Interviewer: A phenylalanine, flanked by a glycine and an arginine, sits on a loop of the target, a DUF1934 domain-containing protein from Pseudomonas. We begin with a 68-residue minibinder.

The target sequence: MRAHEACDGLKDKKTFIATKNGSPLFETDLITVDNQSTYIIIEGSYRLGFREGQSIRLVIDRSTPDGEQTFVPNQRLREVFYLSMAGKHYAKAGTFNSTLDNINLKYRLNFKLTFNTHAEDIEVDLVIP

The starting design: VLLSFERKLVDFFRKKYPDDSGEIESMFERIEKASSDEDKEKALRELIKTNRRFLEFWQVFFEALAAQ

Modelled complex:
Amino acid sequence: MRAHEACDGLKDKKTFIATKNGSPLFETDLITVDNQSTYIIIEGSYRLGFREGQSIRLVIDRSTPDGEQTFVPNQRLREVFYLSMAGKHYAKAGTFNSTLDNINLKYRLNFKLTFNTHAEDIEVDLVIP
Amino acid sequence: VLLSFERKLVDFFRKKYPDDSGEIESMFERIEKASSDEDKEKALRELIKTNRRFLEFWQVFFEALAAQ
């Protein structure tokens, strides 16, 4: 098998992988991308319609520079929330790394964000090819 | 008799968006009558793919359940 063919097959699939405090939280292929003029809305959802249902939604400005940055609410990566049976919780702090190809609408994001005062760190790695 | 989670989901949507009909109602029937979690999840994924409003509803529904 040629390495180029394997890589080409993987480039066509959206991925969304979430961990919480270093342990698996969910992985999903139910990923929606809303490409607006100023920002991008991406949401990964797991087992919607079940009590175990979870989702993580983010809003990122298209002008966000590539690379690693500190997460500051309402700037660049403007908001991230985690939704579960416990409710909706917004990210408060952390870091993210993004690469935004606004011409081809292809995005890579990795973030590690704290969602409450108990230092619950949720890390997401996502690819929109 | 306690309502199943999927019955609660369907009932809540019907109350929230009473004027929606057509394909959504046929998919809700599939969800209510699903004999397995696999069939239920398949129906819900099809609903989400064809009706973006359902994603917004899901958020509202989960928030309502968490408040109870």

How do they meet?

Designer: That residue is the target's Phe50. The binder's N-terminal loop and third helix lie against its loop, while the fourth helix reaches the neighbouring strands and Met85. All structures and binding changes here are computed, and none is confirmed by measurement.

Interviewer: How does D37N/E41F/F62M compare with the starting design in affinity?

Designer: It is predicted to fall short, and the start remains the current lead. There, Asp37 pairs with the target's Arg47, Glu41 touches Phe50, and Phe62 rests on Gly53, Leu83, Ser84 and Met85. The variant has no reliable placement, so the cause is unclear.

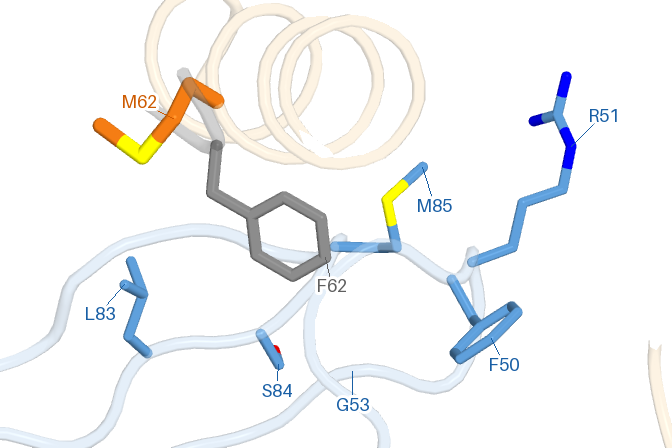
F62M near the target's Phe50, Leu83 and Met85, with the old side chain gray, the new one orange and target residues blue. Dashes in these pictures mark polar contacts in a single prediction; the text follows the consensus of the predictions, so the two can differ.

Interviewer: Does R45K/Q59H/F62Y make the association less stable?

Designer: No, it is predicted to be far more stable, and this becomes the current lead. Lys45 keeps arginine's salt bridge to the target's Asp29 and adds contact with Leu30. His59 leaves Lys88, stays on Phe81 and Leu83, and hydrogen-bonds to Glu43. Tyr62 retains phenylalanine's packing, reaches Leu48 and bonds to the backbone of Gly49 and Phe50, presumably through its hydroxyl. The binder's Val1 and Leu2 also engage the target. No substitution can take sole credit.

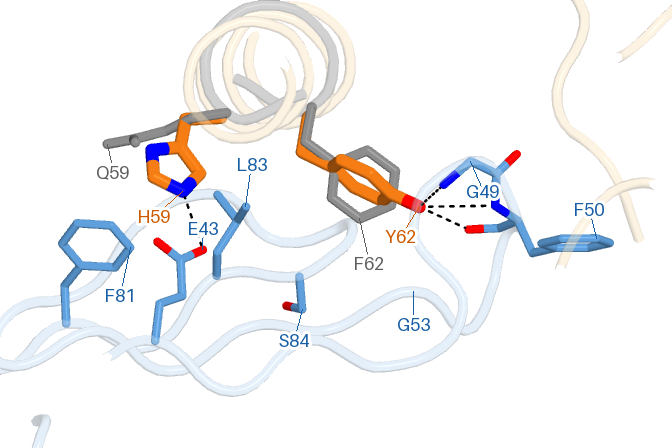
F62Y and Q59H with the target's Glu43, Gly49, Phe50, Phe81 and Leu83.

Interviewer: After Y62R, does the binder bind more or less avidly?

Designer: Far less avidly, the prediction says, with no dependable pose. Arginine can donate hydrogen bonds, but a flexible, charged chain probably replaces a ring poorly between the target's Leu48 and Leu83.

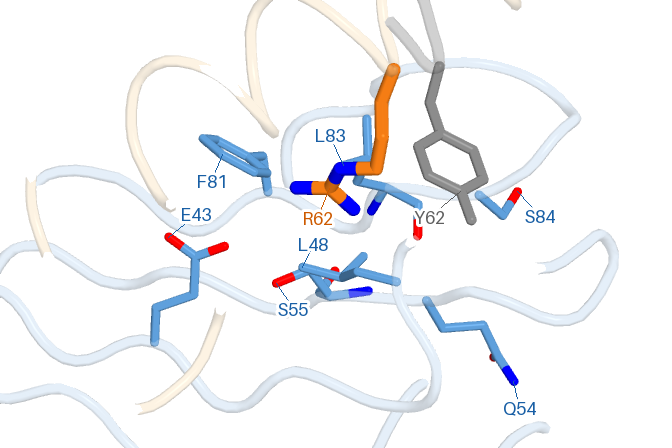
Y62R laid onto the earlier design's pose, near the target's Glu43, Leu48, Phe81 and Leu83.

Interviewer: Does L2V/Y62M weaken or strengthen the association?

Designer: It weakens it greatly, as modelled. Met62 still touches the target's Leu83, Ser84 and Met85, but loses Leu48, Gly53 and tyrosine's hydrogen bonds. Val2 gives up leucine's contact with Phe50, and the binder's Val1 and Leu3 lose their bonds to that loop. Either substitution could contribute.

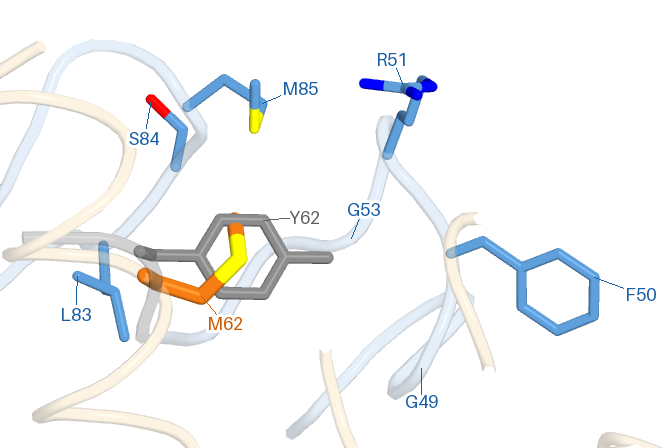
Y62M with the target's Gly49, Phe50, Leu83 and Met85.

Interviewer: Where does L3S/K40Q/L65K stand against the current lead?

Designer: Below it in predicted affinity. Leu3, in the binder's opening loop, has a backbone bond to the target's Gly49 and lies against Phe50, Arg51 and Met85. Little Ser3 holds none of these, and Val1 and Leu2 also let go. Gln40 and Lys65 turn glancing contacts with Phe50 and Met85 into fuller ones, apparently without compensating.

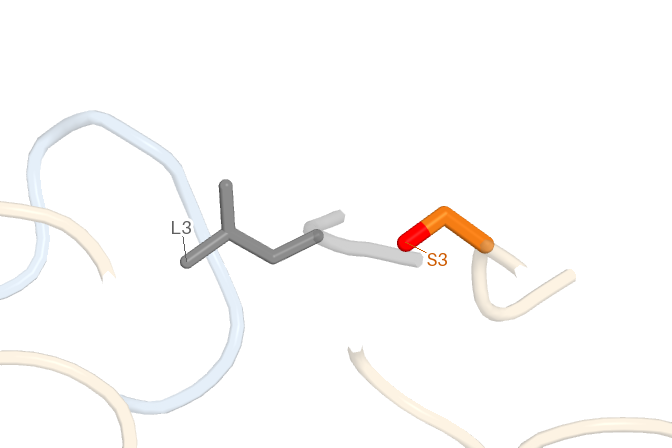
L3S, with the old binder laid onto the new pose and no target residue near enough to draw.

Interviewer: Does Y62D destabilize the complex?

Designer: Yes, severely in the prediction, which finds no convincing arrangement. Aspartate is short and negative, so it likely can neither cover the target's Leu83 and Met85 nor reach the loop backbone as tyrosine does.

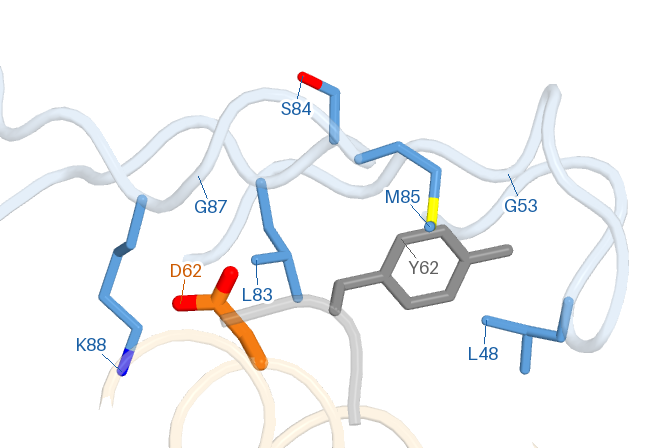
Y62D among the target's Leu48, Gly53, Leu83 and Met85.

Interviewer: Is binding more or less avid with H59L?

Designer: Much less avid, by the computation, and the binder's position becomes uncertain. Leucine might suit the target's Phe81 and Leu83, but it cannot make histidine's hydrogen bond to Glu43. I infer that this fourth-helix position benefits from a polar group beside that carboxylate.

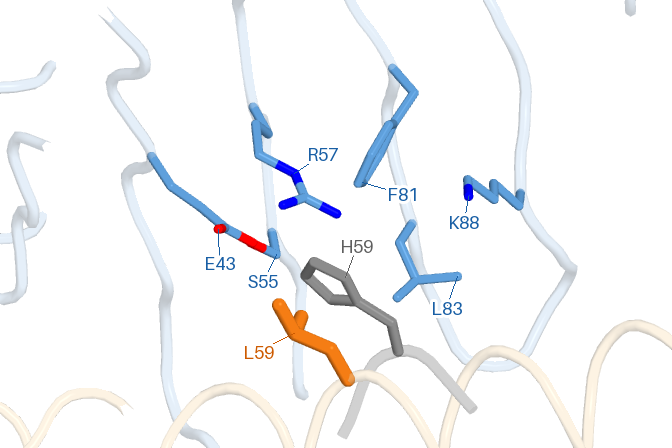
H59L with the target's Glu43, Arg57, Phe81 and Leu83.

Interviewer: Does L2F/L3M/A66K strengthen or weaken the association?

Designer: It is expected to weaken it greatly. Phe2 and Met3 are still hydrophobic, yet neither keeps the leucines' hold on the target's Phe50 loop, where the binder's Phe5 moves in. Near the binder's other end, Lys66 extends alanine's contact with the target's Ala86 to Gly87.

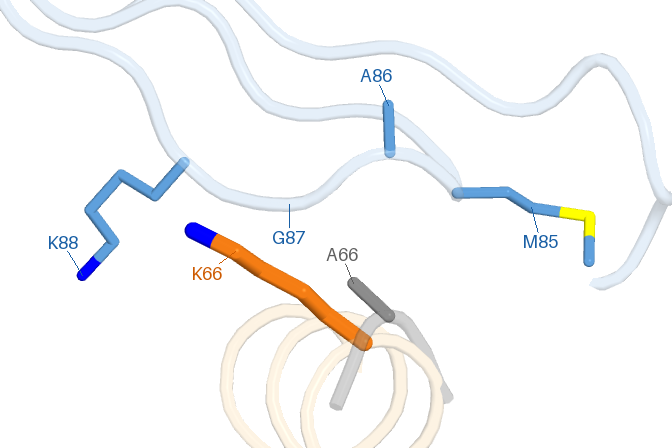
A66K with the target's Met85, Ala86, Gly87 and Lys88.

Interviewer: How does A66K alone compare with the current lead?

Designer: It falls short in predicted affinity. Lys66 again reaches the target's Gly87, but the binder's Glu63 loses its salt bridge to Lys88, perhaps because the added positive charge competes for it. The larger drop in the previous variant suggests that replacing the leucines carries its own cost.

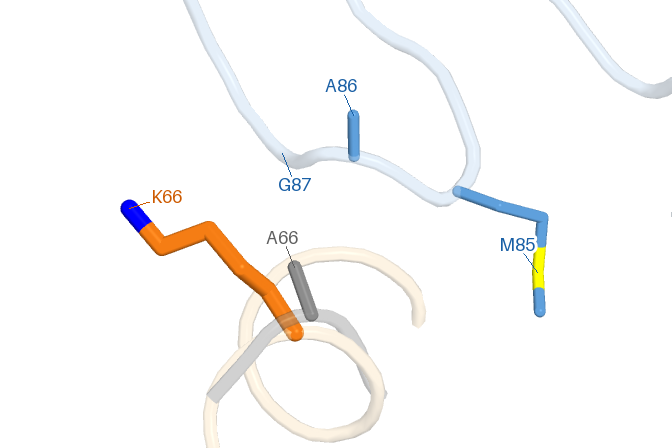
A66K beside the target's Met85, Ala86 and Gly87.

Interviewer: Does L44Y/R52Y/Y62F make the association less stable?

Designer: Yes, in the model. Tyr44 lies more fully than leucine against the target's Leu48, Gly49 and Phe50. Tyr52 trades arginine's salt bridge with Asp34 for a bond to the Val33 backbone. Phe62 keeps most of its packing but, lacking a hydroxyl, loses the bonds to Gly49 and Phe50. The lost polar contacts may matter, though their effects cannot be separated.

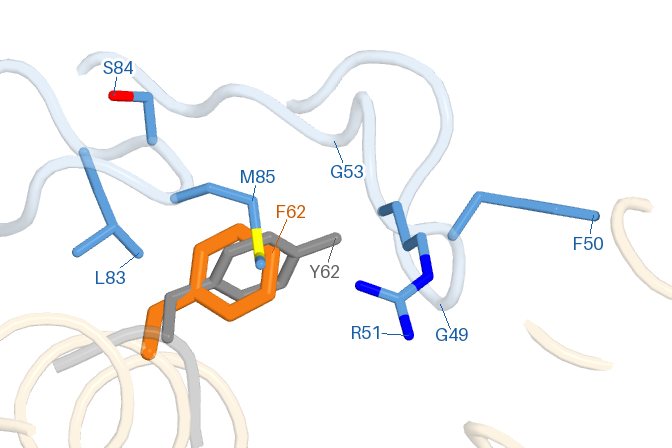
Y62F with the target's Gly49, Phe50, Leu83 and Met85.

Interviewer: After E41Y/K49V/Y62W, is binding more or less avid?

Designer: Far less avid, as computed, with no trustworthy pose. The substitutions remove Glu41, which pairs with the target's Arg47, Lys49, which touches Leu30, and Tyr62. Tryptophan is bulkier and places its hydrogen-bond donor differently, so it may fit poorly, but it is not tested alone.

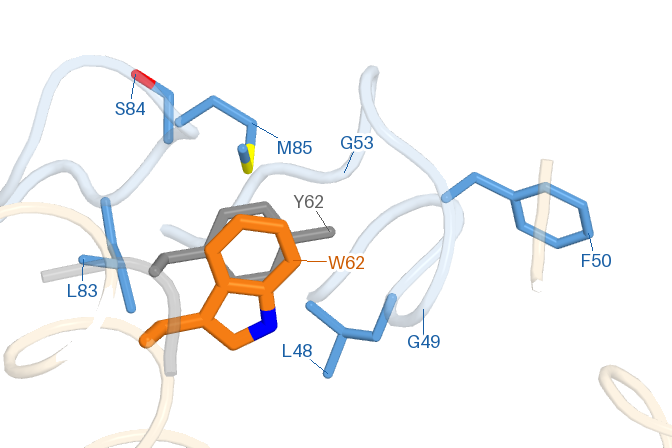
Y62W near the target's Leu48, Gly49, Phe50 and Leu83.

Interviewer: Does Y62S/L65A weaken or strengthen the association?

Designer: The prediction is a large weakening, without a settled pose. Serine keeps a hydroxyl but lacks the ring that carries it toward the target's loop. Leu65 only grazes Met85, so I suspect position 62 matters more.

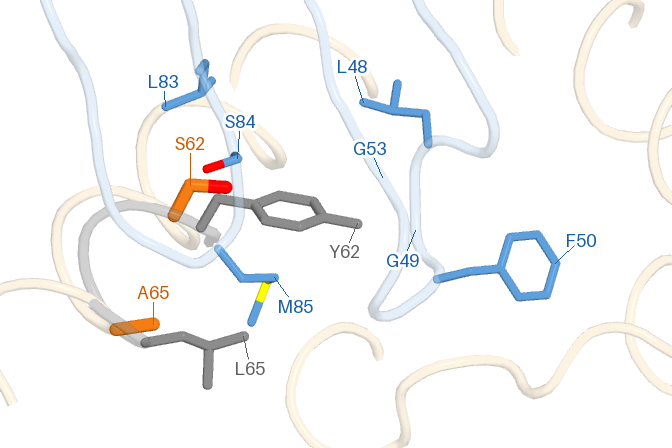
Y62S and L65A with the target's Gly49, Phe50, Leu83 and Met85.

Interviewer: How does L44I/K49R compare in affinity?

Designer: It is predicted to outperform the current lead, and takes its place. On the third helix, Ile44 settles against the target's Leu48, which leucine only brushes. Arg49 keeps lysine's contact with Leu30 and adds a salt bridge and a backbone hydrogen bond to Asp29, plausibly through its broad guanidinium group. The binder's Lys40 gains a bond to Gly49, while Val1 and Leu2 lose contacts. The credit belongs to the pair.

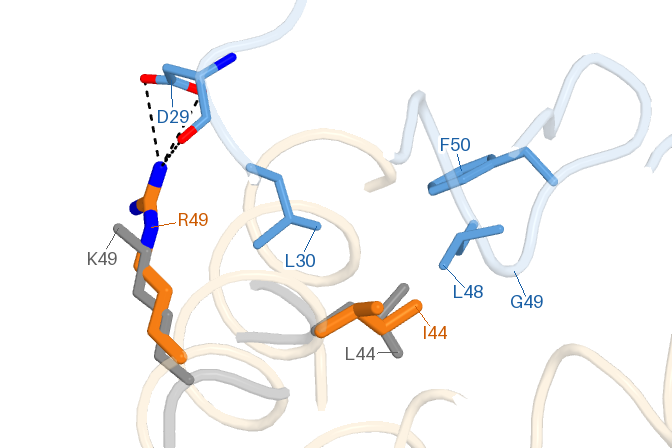
K49R and L44I with the target's Asp29, Leu30 and Leu48.

Interviewer: Does E41I make the association less stable?

Designer: No, it is modelled as more stable, and becomes the current lead. Ile41 gives up glutamate's salt bridge to the target's Arg47 but stays on Phe50. The binder's Leu2 and Leu3 regain contacts with that loop as Lys40 withdraws. A compact nonpolar chain may suit the ring better than a charge. Phenylalanine and tyrosine here come only alongside changes at position 62, so they cannot be judged.

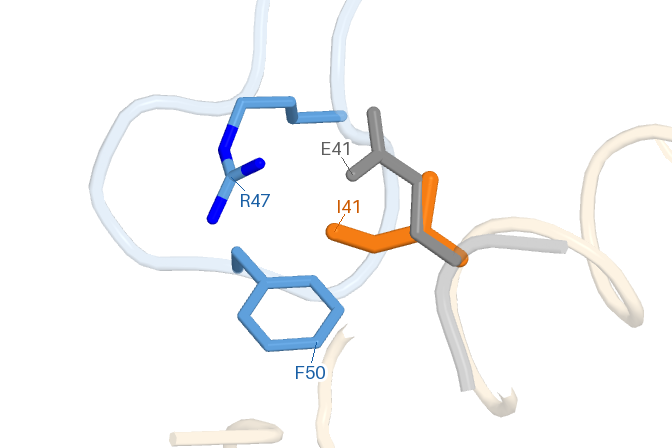
E41I with the target's Arg47 and Phe50.

Interviewer: After V1M/L55N, does the binder bind more or less avidly?

Designer: Far less avidly, it is predicted, and no pose is credible. Val1 merely skims the target's Phe50, whereas Leu55 in the fourth helix rests on Thr32 and Glu43. Polar asparagine may cover those strands poorly, though Met1 could contribute.

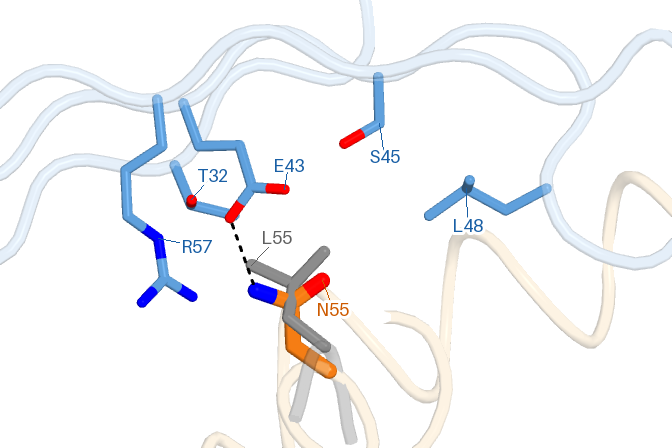
L55N with the target's Thr32, Glu43, Ser45 and Leu48.

Interviewer: Does K33A/W58I weaken or strengthen the association?

Designer: It weakens it, by prediction. The binder's position 33 has no lasting target contact either way. Trp58 spans the target's Leu48 and Gly49, while Ile58 reaches only Leu48, and the binder's Leu2 and Leu3 lose contacts with the loop. A broad ring probably covers the exposed glycine backbone better.

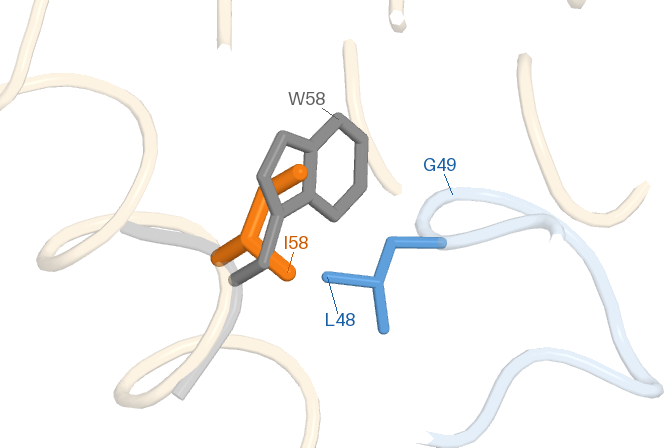
W58I with the target's Leu48 and Gly49.

Interviewer: Which design is best overall?

Designer: The one carrying E41I/L44I/R45K/K49R/Q59H/F62Y, with a confidently modelled interface and far better predicted binding than the start.

Its sequence: VLLSFERKLVDFFRKKYPDDSGEIESMFERIEKASSDEDKIKAIKELIRTNRRFLEFWHVFYEALAAQ

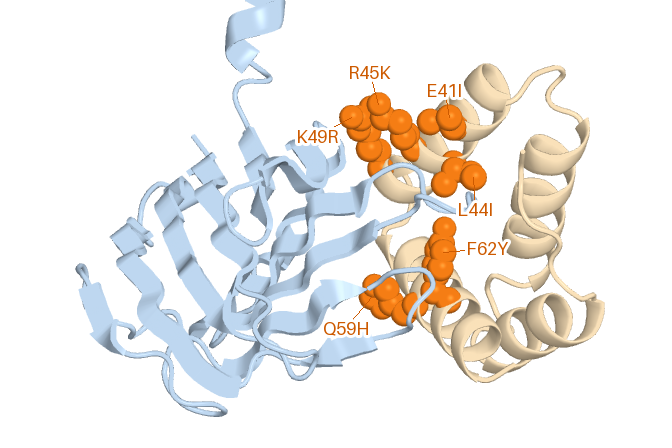
The final complex, with the target pale blue, the binder pale orange and side chains that differ from the start as orange spheres.

Interviewer: What does this target want from a binder?

Designer: The predictions favor tyrosine at binder position 62, with its ring against the target's Leu83 and Met85 and its hydroxyl at the Gly49 and Phe50 backbone. They favor histidine at 59, bonding to Glu43 beside Phe81. Around the target's Phe50 loop, the preferred binder has nonpolar cover from Leu2, Leu3, Ile41, Ile44 and Trp58, with Leu55 on the adjacent strands. Its charges complement the target's: Lys45 and Arg49 face Asp29, Arg52 faces Asp34, and Glu63 faces Lys88.

Single substitutions argue against arginine or aspartate at 62, leucine at 59 and lysine at 66. Less certainly, since the evidence comes from combinations, the predictions also discourage other replacements for Tyr62, changing the N-terminal leucines, making position 55 polar or shrinking Trp58.